# Nanobody variants against a STAS domain protein

The target was a STAS domain-containing protein from Betaproteobacteria, and the sequence used may represent a single domain. Its binding site lay mainly on helices, with an adjoining strand and loop along one edge.

Target sequence: MYMHSELIMQEELENDMENSIATCKHTQVALDTLTIADCAGLVEVIRQSLNQGISVVLDLSNCQEVDTAGMQMLVTIQNDPAVNLRVHWTKPSEVVAMKAARLGVQSWINAGFLEN

Starting nanobody (VHH): QVQLQESGGGLVQAGGSLRLSCAASGRTSSISGMGWYRQAPGKEREFVATILRRGGTIYADSVKGRFTISRDNAKNTVYLQMNSLKPEDTAVYYCAALMPDTSPSGPSIWDIEEYWGQGTQVTVSS

Here is the predicted structure of the unmutated complex.
């Protein structure tokens, strides 16, 4: 259940990390971990970004730790048509890719991968 | 199980600066992110800024370039540096801690728990 947010998103947090699409308005979040401890904060970022019609890119390229809750978050994003057009991720790190393979969810994780 | 105490509010003239602090205590290891929200009289509470457990930040458009959120993990404290303050920044500022809902139910990813401080008044005179 979302708690309170109808709030404004920020582009500038991530603008210098994605030069190849610098003219597109988006929020990019670098994630060196994606565990249960990260999920509530990410929900708020996603909600605030989507409230402004701003896309979200999760940078999973250096993610060194992921748990089942983190993986479930990625799968749920891809399974939600209200969200999956606007939330994507970079090519996952090997840690994330191997976890996805062990859990049998590679196709969902690949579906969110933003290809250049 | 998490308590938040804001401080640093006060009266300042337009163009001035303030630094808000939010000290977290209790069971802080489960906090996914901390943020600032504000509520002016007669208005709905609005988002100001959030800092994630791992350092990512996001700001409302109205404060971008003027406000900076940061964290001191050793003190379990989050700060909001507010520069170039305007009269429209006048509000009660609330700190919030965002925690996962650990329910095993399937669609709980969007369920989060929020803990709130008591608020600190910021008044910007013109």
């Amino acid at each position: 259940m979302y708690m309170h947010s109808e709030l404004i998103m920020q582009e500038e947090l991530e603008n210098d990390m994605e030069n190849s699409i610098a003219t597109c308005k988006h929020t990019q979040v670098a994630l060196d971990t994606l565990t249960i401890a990260d999920c509530a904060g990410l929900v708020e970022v996603i909600r605030q970004s989507l409230n402004q019609g701003i896309s979200v890119v999760l940078d999973l390229s250096n993610c060194q730790e992921v748990d089942t809750a983190g993986m479930q978050m990625l799968v749920t994003i891809q399974n939600d048509p209200a969200v999956n057009l606007r939330v994507h991720w970079t090519k996952p790190s090997e840690v994330v890719a191997m976890k996805a393979a062990r859990l049998g969810v590679q196709s969902w994780i690949n579906a969110g991968f933003l290809e250049n | 199980q998490v308590q938040l105490q804001e401080s640093g509010g006060g009266l300042v003239q337009a163009g001035g600066s303030l630094r808000l602090s939010c000290a977290a205590s209790g069971r802080t290891s489960s906090i996914s992110g901390m943020g600032w929200y504000r509520q002016a009289p007669g208005k709905e509470r609005e988002f100001v800024a959030t800092i994630l457990r791992r350092g990512g930040t996001i700001y409302a458009d109205s404060v971008k370039g003027r406000f900076t959120i940061s964290r001191d993990n050793a003190k379990n404290t989050v700060y909001l540096q507010m520069n170039s303050l305007k009269p429209e920044d006048t509000a009660v500022y609330y700190c919030a801690a965002l925690m996962p809902d650990t329910s095993p139910s399937g669609p709980s990813i969007w369920d989060i728990e929020e803990y709130w401080g008591q608020g600190t008044q910021v008044t910007v005179s013109s």

Every structure and binding outcome described here was predicted by computation, and none was measured. Residues are numbered sequentially along each chain, without an antibody numbering scheme.

In the starting model, the nanobody's three binding loops (CDR1, CDR2 and CDR3) and part of its framework gathered around the target's helical stretch from Ile36 to Gln48. Each variant was made from, and compared with, the working design, meaning the best nanobody up to that point.

## 1. S32G and I109L

Binder Ser32, in CDR1, hydrogen-bonded to the target backbone at Ala37 and Ala40, while Ile109, in CDR3, rested against target Met73 and Thr76. For this binder, S32G with I109L was predicted to hinder binding severely, and the starting design was kept.

The variant could not be placed reliably on the target. Glycine lacks serine's hydroxyl, so lost hydrogen bonds were a plausible cause, although leucine's different branching may also have mattered.

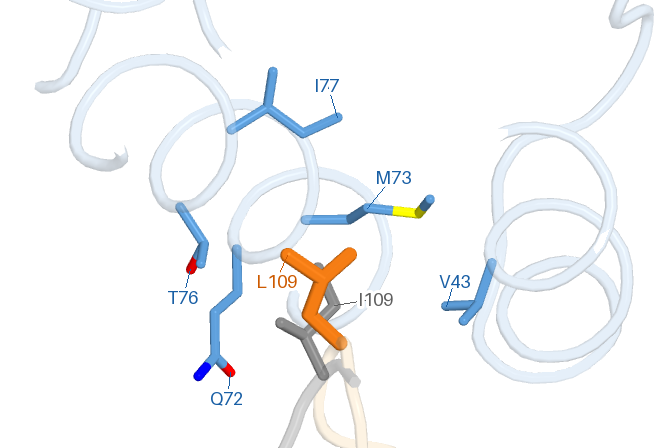
I109L overlaid on the earlier pose, with the old side chain gray, the new one orange, and target residues including Met73 and Thr76 blue. In every panel, a dashed line is a polar contact in that particular model; the text goes by what most predictions agree on, which may be fewer bonds.

## 2. I109T and I112Y

Both edits replaced CDR3 isoleucines: Ile109 touched target Met73 and Thr76, and Ile112 touched target Ala40 and Val43. In the presence of I109T and I112Y, predicted binding appeared greatly diminished, and both were discarded.

No dependable complex emerged. Threonine offers less nonpolar surface than isoleucine, and tyrosine needs more room, so either could have disturbed this largely hydrophobic patch.

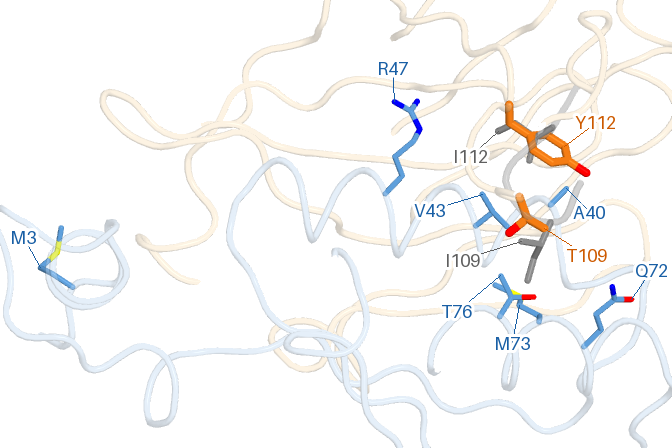
I109T and I112Y near target Ala40, Val43, Met73 and Thr76.

## 3. G56S and L98Y

Gly56 in CDR2 had no consistent partner, while Leu98 in CDR3 lay against target Ala40 and Glu44. With G56S and L98Y, the binder's modelled hold was tighter, and this variant became the working design.

Binder Ser56 hydrogen-bonded to the backbone of target Ala30, and Tyr98 kept leucine's contacts while adding a hydrogen bond to target Glu44. The binder also shifted: its Ser32 gained bonds to the target backbone at Asp38 and Gly41, its Tyr37 met target Gln48, and its Pro100 left target Ile36. The added hydrogen bonding probably helped, but neither edit could be credited alone.

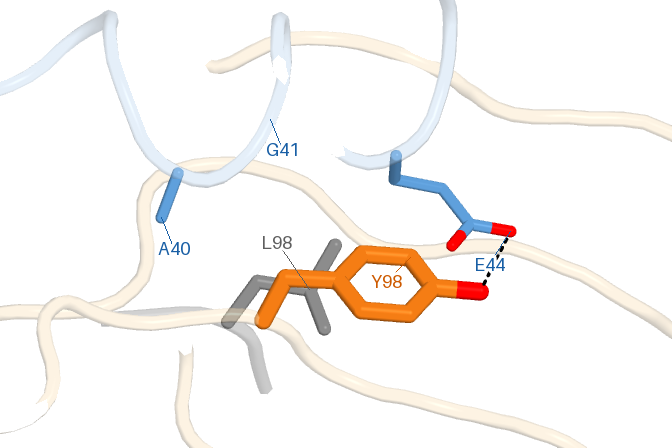
L98Y beside target Ala40, Gly41 and Glu44.

## 4. S56G and Y98V

These edits removed the binder hydroxyls that bonded to target Ala30 and Glu44, along with the ring lying against target Ala40 and Glu44. For S56G with Y98V, predicted binding was lower, so the working design stood.

Binder Val98 still touched target Ala40 and Glu44, but Gly56 made no lasting contact. Among other rearrangements, binder Arg54 lost its salt bridge to target Asp32 and gained a backbone hydrogen bond to target Asp38. Lost polar contacts may have explained the decline, with each edit's share unresolved.

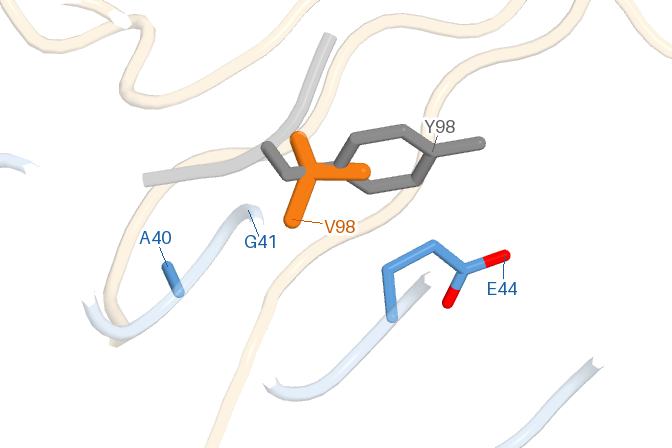
Y98V beside target Ala40, Gly41 and Glu44.

## 5. R54G and E114V

Arg54 in CDR2 formed a salt bridge with target Asp32, whereas Glu114 in CDR3 sat near the like charge of target Glu44. For this binder, R54G with E114V was predicted to help binding, and both edits were carried forward.

Neither new residue contacted the target consistently. Relief of repulsion between the glutamates may have outweighed the lost salt bridge, or glycine may have let CDR2 settle more comfortably. The paired edits could not distinguish these explanations.

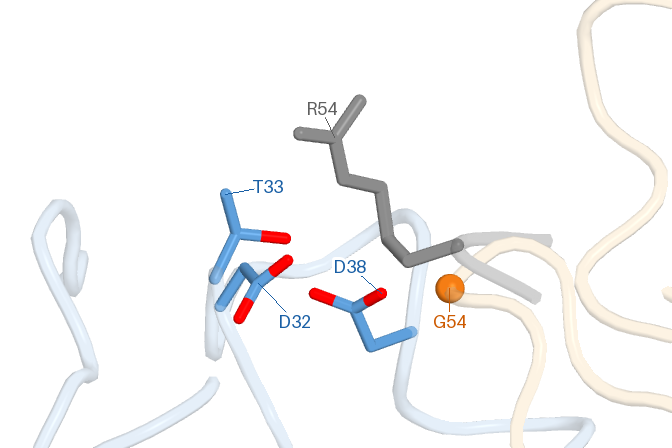
R54G near target Asp32, Thr33 and Asp38.

## 6. Y98N

In the working design, binder Tyr98 leaned on target Ala40 and Glu44. In the presence of Y98N, computed binding appeared enhanced, and the edit was adopted.

Asn98 touched target Gly41 and Glu44. In CDR2, the Gly54 backbone bonded to target Asp38, while Ser56 met target Leu31 and bonded to the backbone of target Asp32. Some contacts were lost, including framework contacts with target Gln48. The smaller side chain probably allowed a better seating against the helix.

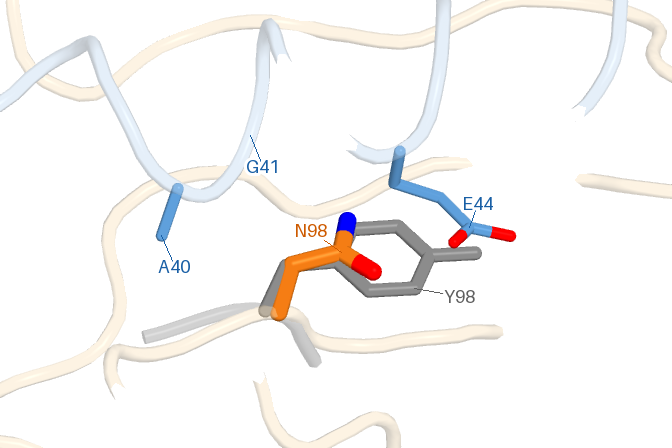
Y98N beside target Ala40, Gly41 and Glu44.

## 7. S32W and G54Y

Binder Ser32 now hydrogen-bonded to the target backbone at Ala37, Asp38, Ala40 and Gly41, and binder Gly54 bonded through its backbone to target Asp38. After S32W and G54Y, the modelled hold was far looser, and neither edit was kept.

The prediction gave no trustworthy binding arrangement. Tryptophan probably could not fit where serine approached the helix so closely, and tyrosine may have crowded CDR2 as well.

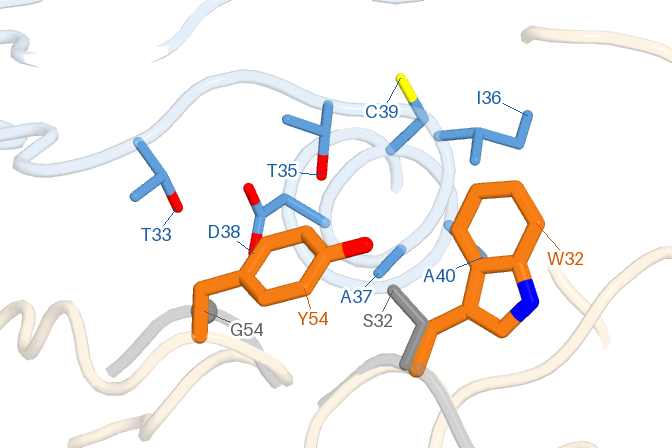
S32W and G54Y overlaid on the earlier pose, near target Thr33, Ala37, Asp38 and Ala40.

## 8. S32Y and S56R

Both binder serines engaged the target's main chain, Ser32 along the helix and Ser56 at target Asp32, beside Leu31. For S32Y with S56R, predicted binding was much lower, and the serines were retained.

The binder's position became uncertain. A serine bonded to a backbone sits very near its partner, so either larger replacement could have forced the surfaces apart.

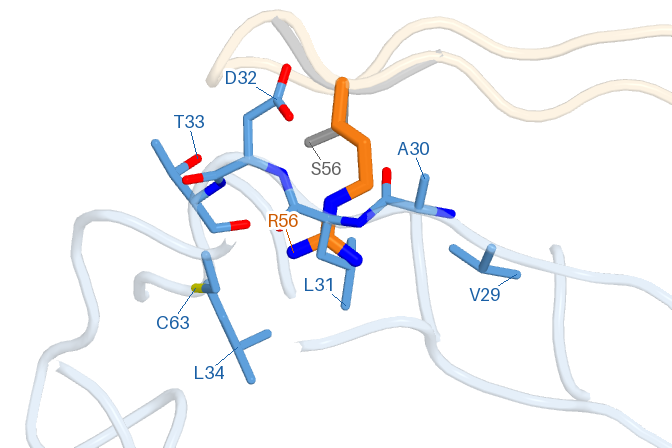
S56R overlaid on the earlier pose, near target Ala30, Leu31 and Asp32.

## 9. G33A

Gly33 in CDR1 only grazed target Gly41, and alanine added a single methyl group there. For this binder, G33A was predicted to hinder binding greatly, so glycine stayed.

Ala33 pressed against target Gly41, and binder Trp110 gained contact with target Arg47. These added contacts did not explain the loss. The methyl may have crowded a close approach, or the loop may have needed a backbone conformation that favors glycine.

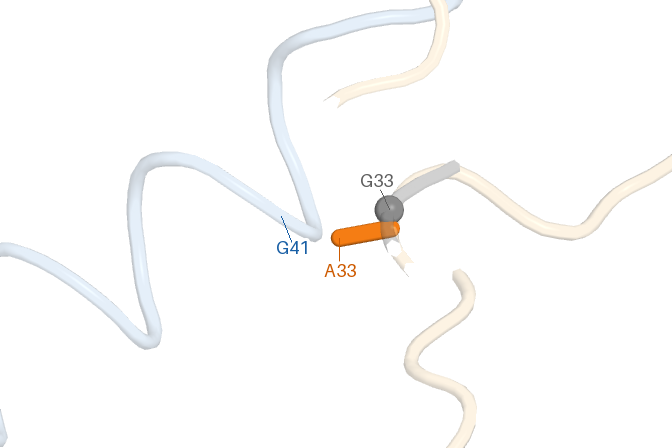
G33A opposite target Gly41.

## 10. G33K

This edit put a long, charged side chain at binder Gly33, which had lightly brushed target Gly41. In the presence of G33K, predicted binding appeared sharply diminished, and the edit was rejected.

No reliable placement was found. Together with the alanine result, this suggested that the position had little room for any side chain.

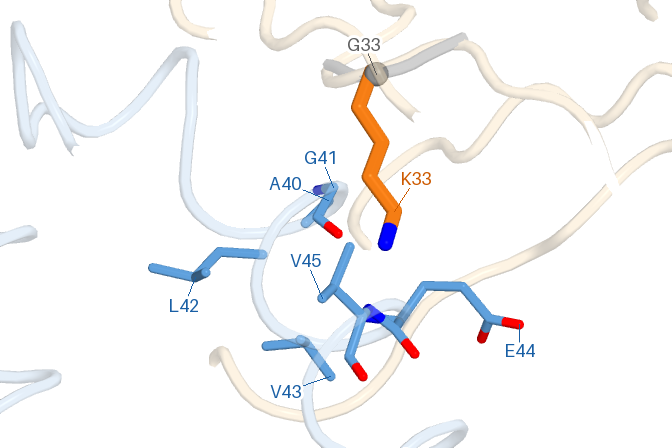
G33K overlaid on the earlier pose, along the target helix from Ala40 to Val45.

## 11. L52R and I109M

Leu52 in CDR2 covered target Gly41, and Ile109 in CDR3 touched target Met73 and Thr76. With L52R and I109M, the computed hold was much looser, leaving the working design unchanged.

The complex was too uncertain for contacts to be assigned. Arginine may have brought an uncompensated charge onto a surface suited to leucine, though a penalty from methionine could not be excluded.

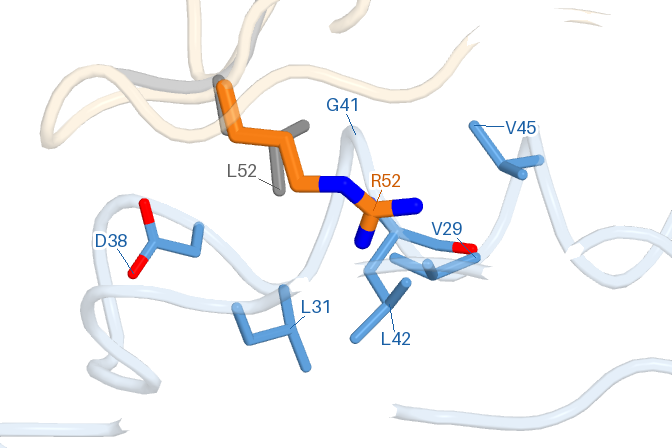
L52R overlaid on the earlier pose, near target Gly41, Leu42 and Val45.

## 12. L52F and S56G

Binder Leu52 lay over target Gly41, while binder Ser56 touched target Leu31 and bonded to the backbone of target Asp32. For L52F with S56G, expected binding was far lower, and both edits were dropped.

No convincing complex formed in the model. Phenylalanine preserved hydrophobicity but may have been too bulky, while glycine removed the hydroxyl that engaged the target loop.

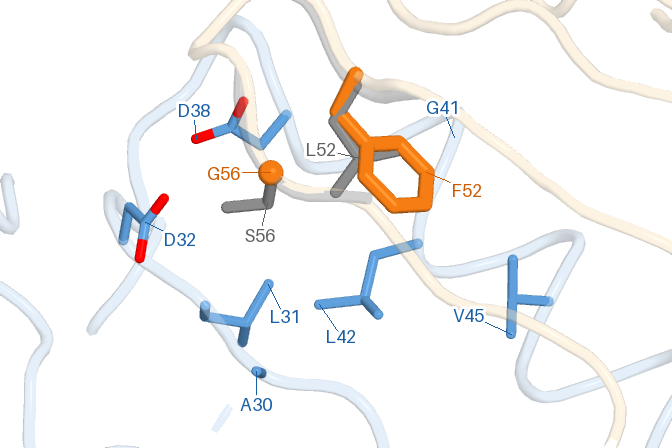
L52F and S56G overlaid on the earlier pose, near target Leu31, Asp32, Gly41 and Leu42.

## 13. T50V and I112Y

Thr50 in CDR2 contacted target Val45, and Ile112 in CDR3 nestled against target Ala40, Val43 and Glu44. For this binder, T50V with I112Y was predicted to hinder binding strongly, and neither was carried forward.

The binding geometry was unresolved. Valine resembles threonine in size, and I112Y also featured in variant 2, so suspicion fell on tyrosine's bulk, although that edit was never tested alone.

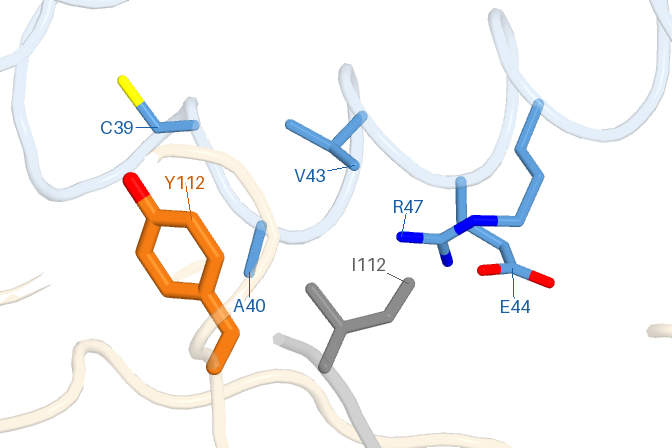
I112Y near target Ala40, Val43, Glu44 and Arg47.

## 14. S56R and P100W

Binder Ser56 engaged target Leu31 and Asp32, and Pro100 in CDR3 sat against target Ala40. In the presence of S56R and P100W, modelled binding appeared much diminished, so the working design was retained.

The variant had no credible bound position. Arginine might have been attracted to target Asp32, but serine's bond was to that residue's backbone, which a longer side chain may have reached poorly. Tryptophan also added bulk and removed proline's restraint on the loop.

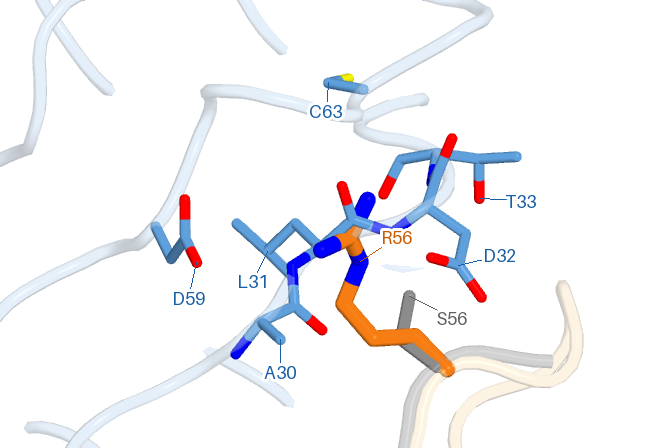
S56R overlaid on the earlier pose, near target Leu31, Asp32 and Thr33.

## 15. N98V and M99Q

In CDR3, Asn98 touched target Gly41 and Glu44, while Met99 only skimmed target Ala40. With N98V and M99Q, the predicted hold was tighter, and both edits entered the working design.

Val98 contacted target Ala40 as well as Gly41 and Glu44, Gln99 remained marginal, and binder Trp110 gained contact with target Met73. Compact nonpolar packing by valine was a plausible cause, though glutamine may have contributed. Valine had also appeared in variant 4, whose decline may therefore have reflected the loss of binder Ser56 or the different surrounding sequence.

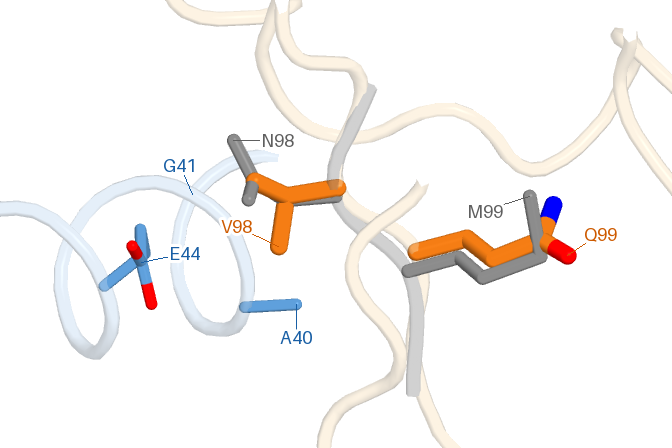
N98V and M99Q beside target Ala40, Gly41 and Glu44.

## The resulting design and what the target favors

Variant 15 was the best design overall. It differed from the start by R54G, G56S, L98V, M99Q and E114V, and its predicted binding was far better, with a confidently modelled interface.

Final nanobody: QVQLQESGGGLVQAGGSLRLSCAASGRTSSISGMGWYRQAPGKEREFVATILRGGSTIYADSVKGRFTISRDNAKNTVYLQMNSLKPEDTAVYYCAAVQPDTSPSGPSIWDIEVYWGQGTQVTVSS

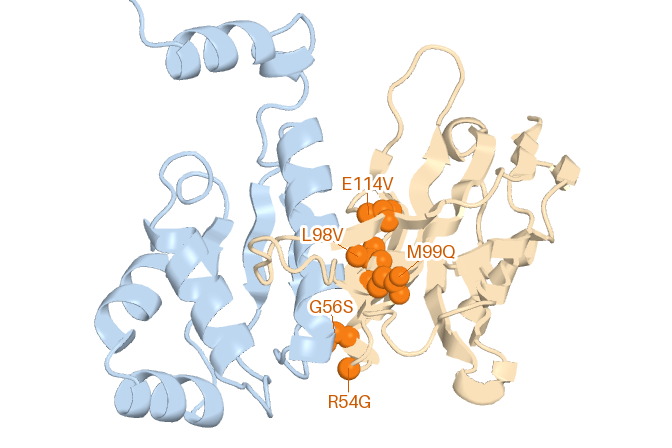
The final complex, with the target pale blue, the binder pale orange, and side chains that differ from the start as orange spheres.

The predictions favor small binder residues against the target helix around Ala40 and Gly41: serine at 32 to bond with the backbone, glycine at 33 to leave room, and a compact residue such as valine at 98. In CDR2, they favor Leu52 over target Gly41 and Leu42, and Ser56 beside the target loop. Binder Gly54 and an uncharged residue at 114 were favored as a pair.

Nonpolar CDR3 residues complete the modelled interface, with Pro100, Ile109, Trp110 and Ile112 covering target Ala40, Val43, Met73, Thr76 and Ile77. Binder Trp110 was never varied, nor was framework Tyr37, which hydrogen-bonded to target Glu44.

The predictions argue most directly against adding a side chain at binder position 33. Paired edits also caution against large aromatic or long charged replacements at 32, 52, 56, 100 and 112, and against an acidic residue near target Glu44. Overall, they favor a close fit, with short polar groups reaching the target backbone and well-matched hydrophobic side chains alongside.